# A nanobody against a cyanobacterial anti-sigma factor antagonist

The starting design was a 114-residue nanobody, modelled against a mostly helical face of an anti-sigma factor antagonist from Cyanobacteriota. It engaged the target with all three CDRs and part of its framework.

Target sequence: MNPEVRVMQPSGRLDVTNVNQFRREVADIAAFSPKFLLIDLKDITFMDSSGLGALVAALKTVRSSGGDLALCSPTDQVQMLFDLTSMGTIFKVYANVKEFTARTGVNVKI

Starting nanobody: QVQLQESGGGLVQAGGSLRLSCAASGSTGPIYWSGWYRQAPGKQREFVAISSGGRALFAGSVKGRFTISRDNAKNTVYLQMNSLEPEDTAVYYCNVLIRLDEYWGQGTQVTVSA

This is the structural model for those sequences.
């Protein structure tokens, strides 16, 4: 276990119906002041603008605790949404956990 | 402080059209994206559309009938709703992201009668 990195792996939908639960999970993790929060999106099949808002809020929350946020493994639908909204200008998005590890030098243990 | 005001709702017969407006006041930066949601009585709020950079994506139930546009000079986003059906009856909400903060409007009622 690497206490400097926490990983979230949400599944299904990240949309207006469940973003409040997602925000609470981020807040719980940020309370431990991790160096990174990595959100692995490989199992997210649908995201709307509310889900994007939750990701932006997550970035702000983790940064306020002294860490940084990274995303990885967006599905095709999520990537389309990121492209539409230019999320690459806000988020560090990696192809997968392996790329995150290689680019940051930080080991992720599940 | 940014505030959103929706308008343009009302009662319309099936097959009719309405244009909703979402005007942002107090904005100190560009709208990064804008979206529309709706909530029918007894239902959860659901996604309708998102728009950014002149492009848009729509929920399947409204694709082909609704369009979204923006007037940057007025800081206003529009939802054009055509071929309305009774199932489109709901309170419609806009939301926007400005300077990394998400804002929501108060909602405007749309009622489509048979």
């Amino acid at each position: 276990m690497n206490p400097e990195v926490r990983v979230m792996q949400p599944s299904g939908r990240l949309d207006v119906t469940n973003v409040n639960q997602f925000r609470r999970e981020v807040a719980d993790i940020a309370a431990f002041s991790p160096k990174f929060l990595l959100i692995d999106l490989k199992d997210i099949t649908f995201m709307d603008s509310s889900g994007l808002g939750a990701l932006v809020a997550a970035l702000k929350t983790v940064r306020s605790s002294g860490g940084d946020l990274a995303l990885c493994s967006p599905t095709d639908q999520v990537q389309m949404l990121f492209d539409l909204t230019s999320m690459g200008t806000i988020f560090k998005v990696y192809a997968n956990v392996k790329e995150f590890t290689a680019r940051t030098g930080v080991n992720v243990k599940i | 402080q940014v505030q959103l005001q929706e308008s343009g709702g009302g009662l319309v017969q099936a097959g009719g059209s309405l244009r909703l407006s979402c005007a942002a006041s107090g904005s100190t930066g560009p709208i990064y994206w804008s979206g529309w949601y709706r909530q029918a009585p007894g239902k959860q709020r659901e996604f309708v559309a998102i728009s950014s950079g002149g492009r848009a994506l729509f929920a399947g139930s409204v694709k082909g009938r609704f369009t979204i546009s923006r007037d940057n000079a007025k800081n206003t986003v529009y939802l054009q709703m055509n071929s309305l059906e009774p199932e489109d009856t709901a309170v419609y909400y806009c939301n926007v992201l400005i300077r990394l903060d998400e804002y929501w409007g108060q909602g405007t009622q749309v009622t489509v009668s048979a």

Residues are numbered sequentially along each chain, not by an antibody scheme. All structures and changes in binding were computed, and none was checked by experiment.

The nanobody's framework Y37 hydrogen-bonded to target D48, S49 and S50. In CDR1, W33 lay against target S49, L52, G53 and T85, while Y32 covered target M87 and I90. CDR2 rested on the target's stretch from M80 to T85. CDR3 brought L97 and L100 against target V56 and formed salt bridges from D101 to target K60 and from E102 to target R23.

Each candidate carried one substitution in the nanobody and was compared with the incumbent, the best design up to that point.

## CDR1 and CDR2 against the target's helices

The first candidate, S52->Y in CDR2, was predicted to bind more weakly than the starting design. The serine had rested against target L84 and T85. Tyrosine kept those neighbours and reached target S86, but the nanobody's I50 and L57 both lost touch with target L84. The ring may have won its extra reach by prying the rest of CDR2 off that leucine.

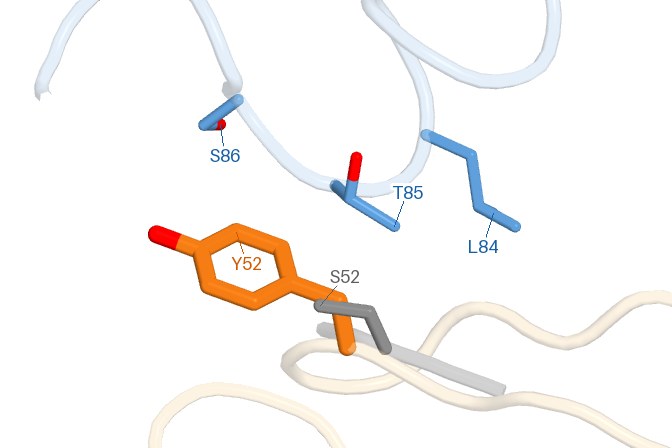
Nanobody S52->Y beside target L84, T85 and S86, with the old side chain in gray, the new one in orange and target residues in blue. Here and below, any dashes link polar atoms that lie close in one sampled model; a bond that most other predictions lack is treated as absent in the text.

G35->I, in CDR1, was expected to hurt binding severely. Glycine had only grazed target S49, and with isoleucine the complex could no longer be modelled with confidence. There were thus no reliable new contacts to inspect, though a bulky, branched side chain plausibly needed more room than this spot offered.

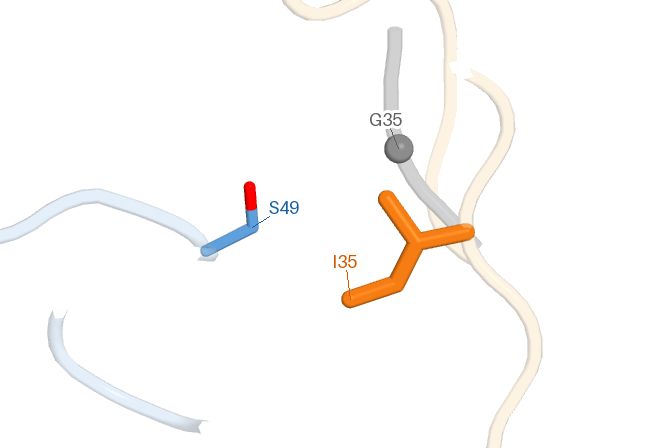
Nanobody G35->I with target S49.

With I50->L in CDR2, the modelled interaction got stronger, and this candidate became the incumbent. Isoleucine had touched target S49, L81 and L84, whereas leucine kept only S49 and L84. The nanobody's W33 also lost contact with target G53, and its N95 lost a hydrogen bond to target S49. These losses did not explain the gain. Leucine may simply have sat more comfortably, since it has the same size and hydrophobicity but branches farther from the backbone.

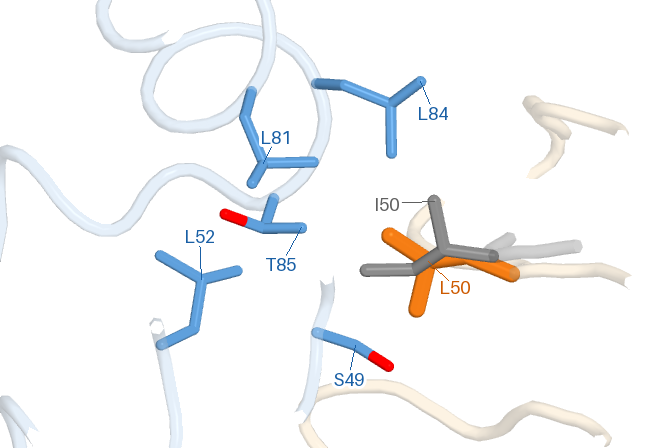
Nanobody I50->L among target S49, L52, L81, L84 and T85.

L57->Y, also in CDR2, was predicted to impair binding, so leucine stayed. In the incumbent it lay against target M80, and tyrosine extended that contact to target L81. Across the interface, the nanobody's W33 regained target G53 while its Y32 lost target M87. The larger ring may have shifted the nanobody unfavorably, but this mixed exchange gave no clear cause.

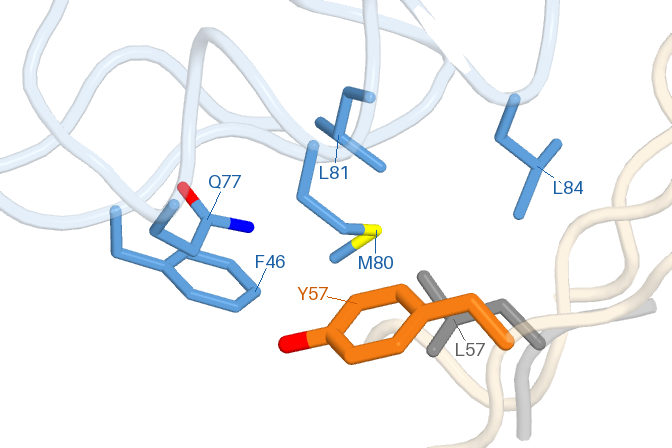
Nanobody L57->Y near target F46, Q77, M80, L81 and L84.

The CDR1 substitution W33->E made the modelled interaction much weaker. Tryptophan had spread across target S49, L52 and T85, and the glutamate candidate yielded no trustworthy binding arrangement. The likely problem was twofold: a broad aromatic surface was removed, and a charge was placed against an uncharged, partly hydrophobic patch.

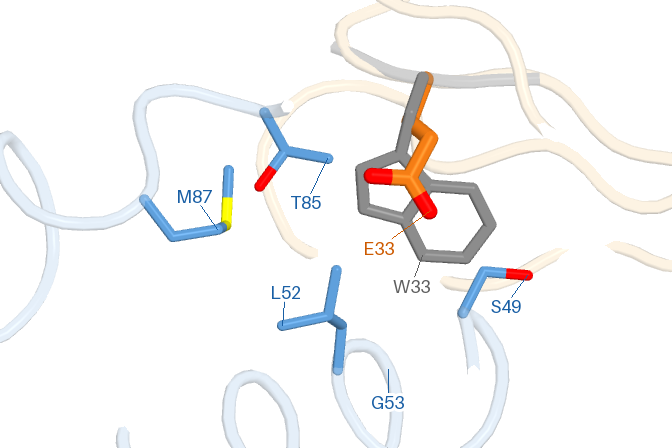
Nanobody W33->E, laid onto the earlier design's pose, with target S49, L52, G53, T85 and M87.

## The CDR3 salt bridge to target R23

The candidate carrying E102->D was predicted to bind more weakly and was set aside. Both glutamate and aspartate formed a salt bridge with target R23, so the contacts alone did not account for the difference. Aspartate is shorter by a methylene group and may have reached the arginine with poorer geometry.

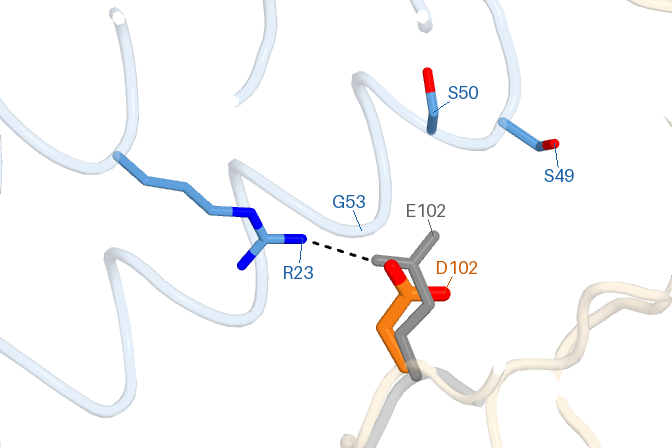
Nanobody E102->D near target R23, S49, S50 and G53.

## CDR2 over target L84

S52->D was expected to hurt binding greatly. Where serine had touched target L84 and T85, aspartate retained only L84. A carboxylate is costly to strip of water, and a leucine offers it nothing in return. Together with the tyrosine result, this suggested that the position suited a small, neutral residue.

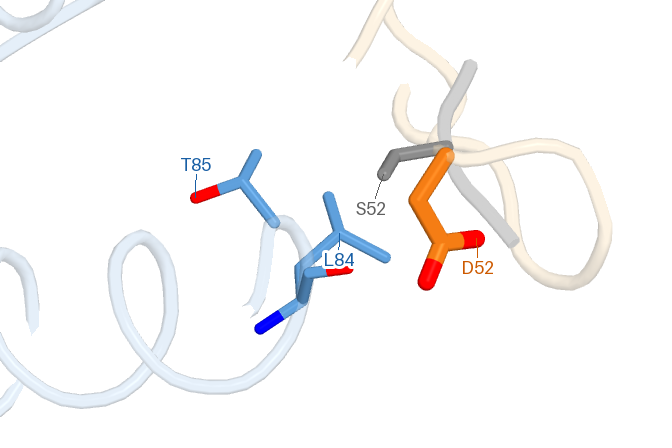
Nanobody S52->D against target L84 and T85.

L50->V left predicted binding about the same, and the incumbent kept its leucine. The shorter valine still met target S49 but no longer reached target L84, and the nanobody's Y32 lost target M87. Contact with L84 from this position therefore seemed dispensable. Because valine branches next to the backbone just as isoleucine does, branching alone could not explain why isoleucine had fared worse than leucine.

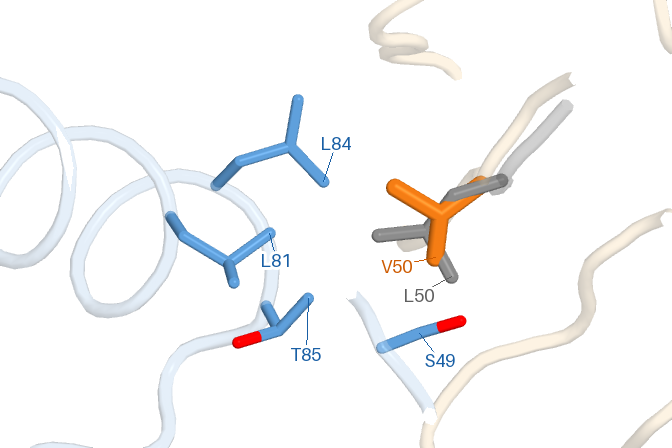
Nanobody L50->V with target S49, L81, L84 and T85.

## CDR1 around target S49

G35->S was predicted to improve binding and joined L50 in a new incumbent. Glycine had made no steady contact with the target, whereas serine hydrogen-bonded to target S49. The nanobody's W33 recovered its contact with target G53, although its L50 drew away from target S49. A small side chain apparently fitted where isoleucine had not, and it could have helped by filling space, steadying the backbone or supplying the hydrogen bond.

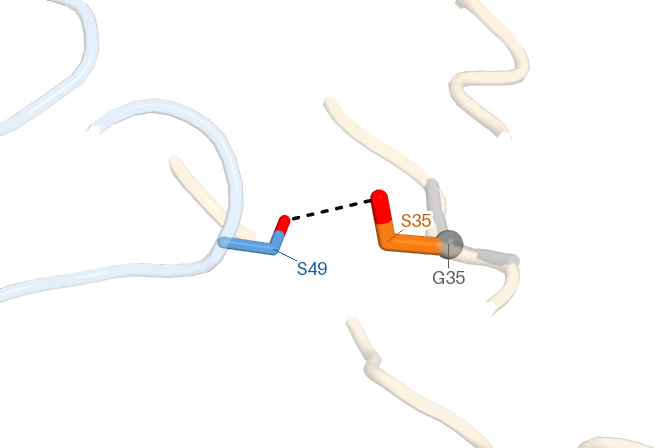
Nanobody G35->S beside target S49.

After W33->Y, the modelled interaction was essentially unchanged, so tryptophan remained. It had covered target S49, L52, G53, T85 and M87. Tyrosine still lay against S49, L52 and T85, gave up M87, and hydrogen-bonded to the target backbone at S49 and G53. Those polar contacts may have offset the smaller ring. Set beside the glutamate result, this pointed to a need for an aromatic surface that either residue could meet.

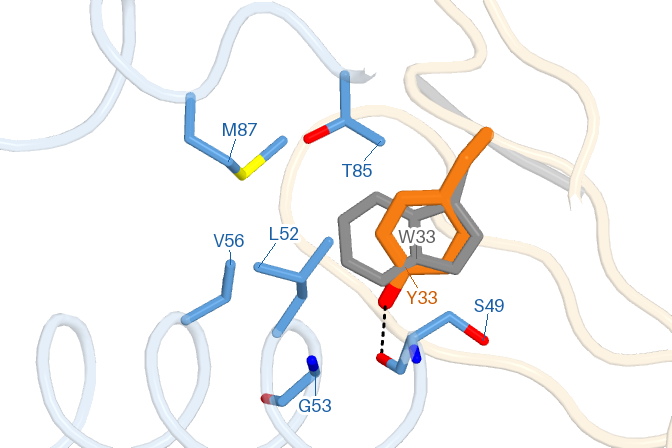
Nanobody W33->Y among target S49, L52, G53, V56, T85 and M87.

S35->A was expected neither to help nor to hurt appreciably, and serine was retained. Alanine cannot form the side-chain hydrogen bond to target S49 and only brushed that residue. Its equal showing suggested that serine's advantage over glycine came less from the bond than from having a small side chain to fill the gap or restrain the backbone.

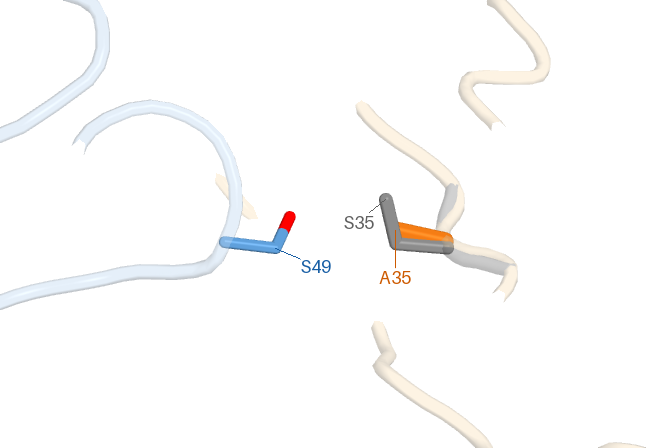
Nanobody S35->A next to target S49.

## Charged side chains in CDR2 and CDR3

R55->K, in CDR2, made little difference to predicted binding and was not carried forward. Arginine had hydrogen-bonded to the target backbone at D83 and L84 and leaned on L84, while lysine made only glancing contact with that leucine. The arginine's bonds evidently added little, perhaps because water could satisfy the same backbone groups.

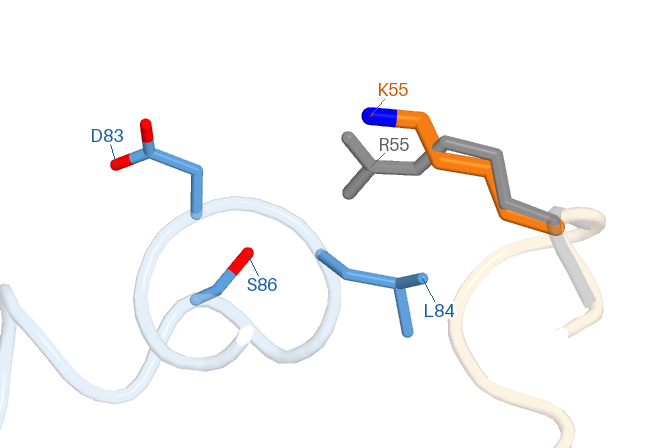
Nanobody R55->K near target D83, L84 and S86.

E102->D, now made in the incumbent containing S35, was again predicted to impair binding. As before, the salt bridge to target R23 survived the shortening. The same outcome in a second background supported the inference that side-chain reach mattered here in addition to charge.

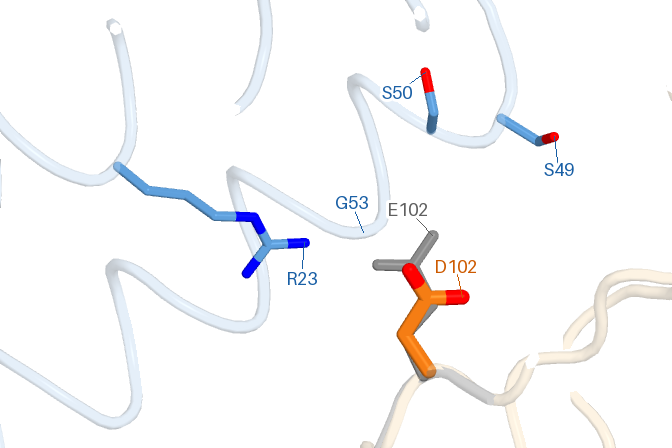
Nanobody E102->D in the S35 background, with target R23, S49, S50 and G53.

## The base of CDR3 and neighbouring CDR2

With N95->H in CDR3, the modelled interaction was about as strong as before, and the incumbent stood. Asparagine had made only marginal contact with target S49. Histidine hydrogen-bonded to it and lay against both target S49 and S50, while the nanobody's E102 gained contact with target G53. There was apparently room for a ring, but the added contacts brought no clear benefit.

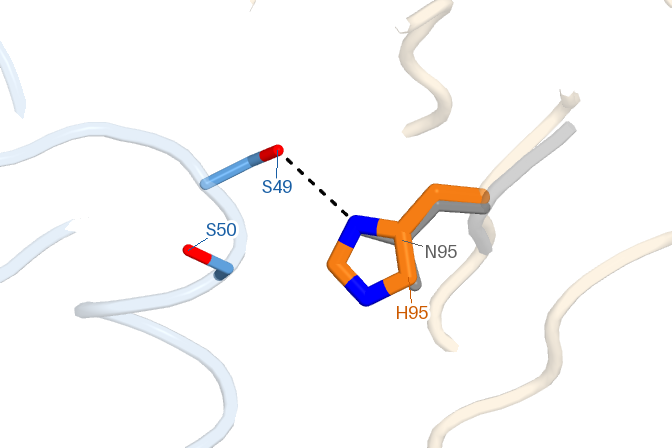
Nanobody N95->H against target S49 and S50.

The N95->Y candidate was predicted to bind more tightly and became the incumbent. In place of asparagine's faint contact, tyrosine rested against target S49 and S50. The nanobody's L50 gained target T85 and its E102 gained target G53, while its S52 lost a hydrogen bond to the backbone of target L84. Histidine had reached the same serines without a gain, so tyrosine's larger, less polar ring may have filled the space better.

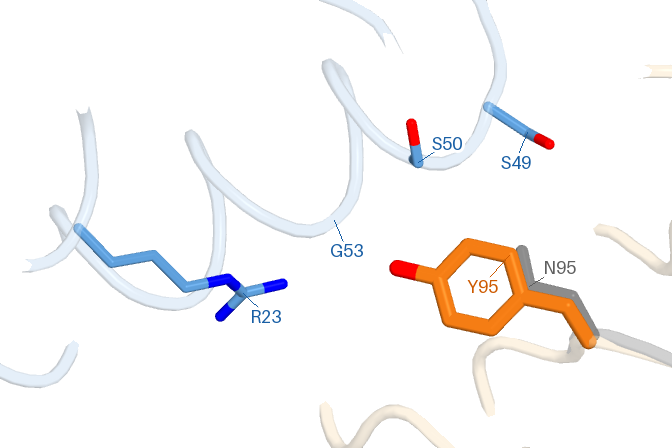
Nanobody N95->Y with target R23, S49, S50 and G53.

L50->Y, in CDR2, was predicted to impair binding sharply, and leucine was kept. Leucine had touched target S49, L84 and T85, and tyrosine lost L84. The disturbance spread, with the nanobody's S52 losing target L84 and T85 and its W33 losing target M87. The ring was probably too large for a site that had accepted aliphatic residues, and may have wedged CDR2 away from the target.

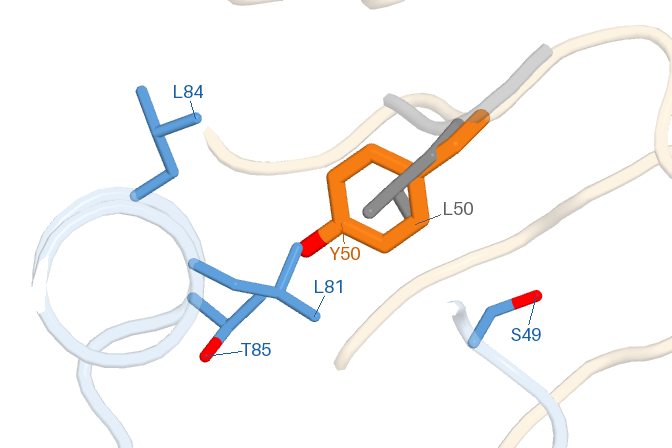
Nanobody L50->Y among target S49, L81, L84 and T85.

## The final design and the target's preferences

The best design combined I50->L, G35->S and N95->Y. It was predicted to bind much more tightly than the starting nanobody, and its interface was modelled with confidence.

Final nanobody: QVQLQESGGGLVQAGGSLRLSCAASGSTGPIYWSSWYRQAPGKQREFVALSSGGRALFAGSVKGRFTISRDNAKNTVYLQMNSLEPEDTAVYYCYVLIRLDEYWGQGTQVTVSA

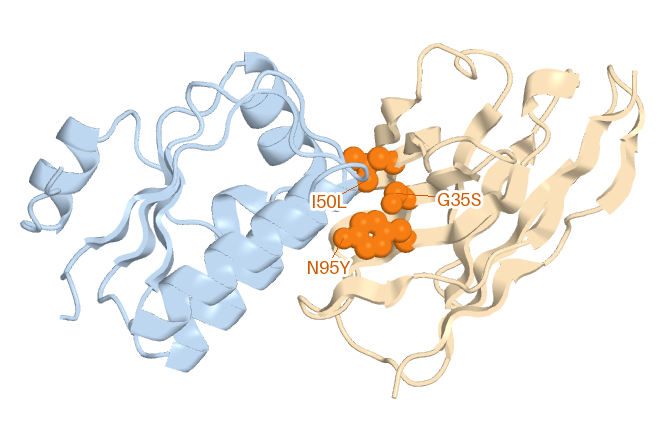
The whole final complex, with the target in pale blue, the nanobody in pale orange and the side chains that differ from the start as orange spheres.

The predictions favored a close, uncharged fit around target S49, which all three retained substitutions bordered. On the nanobody, that meant tryptophan or tyrosine at position 33, serine or alanine at 35, leucine or valine at 50, and tyrosine at 95. Toward the edges, they favored the small, neutral serine at 52 against target L84 and T85, leucine over tyrosine at 57, and glutamate over aspartate at 102 opposite target R23. Position 55 accepted arginine or lysine.

Other nanobody contacts were present in both the starting and final designs but were never varied, so their contributions remained untested. These included Y37 with target D48, S49 and S50, Y32 with target M87 and I90, L97 and L100 with target V56, and D101 with target K60.

The predictions argued most strongly against negative charge at nanobody positions 33 and 52, and against excess bulk such as isoleucine at 35 or tyrosine at 50. Across this interface, they favored side chains sized to the available space over those that merely added a contact or a hydrogen bond.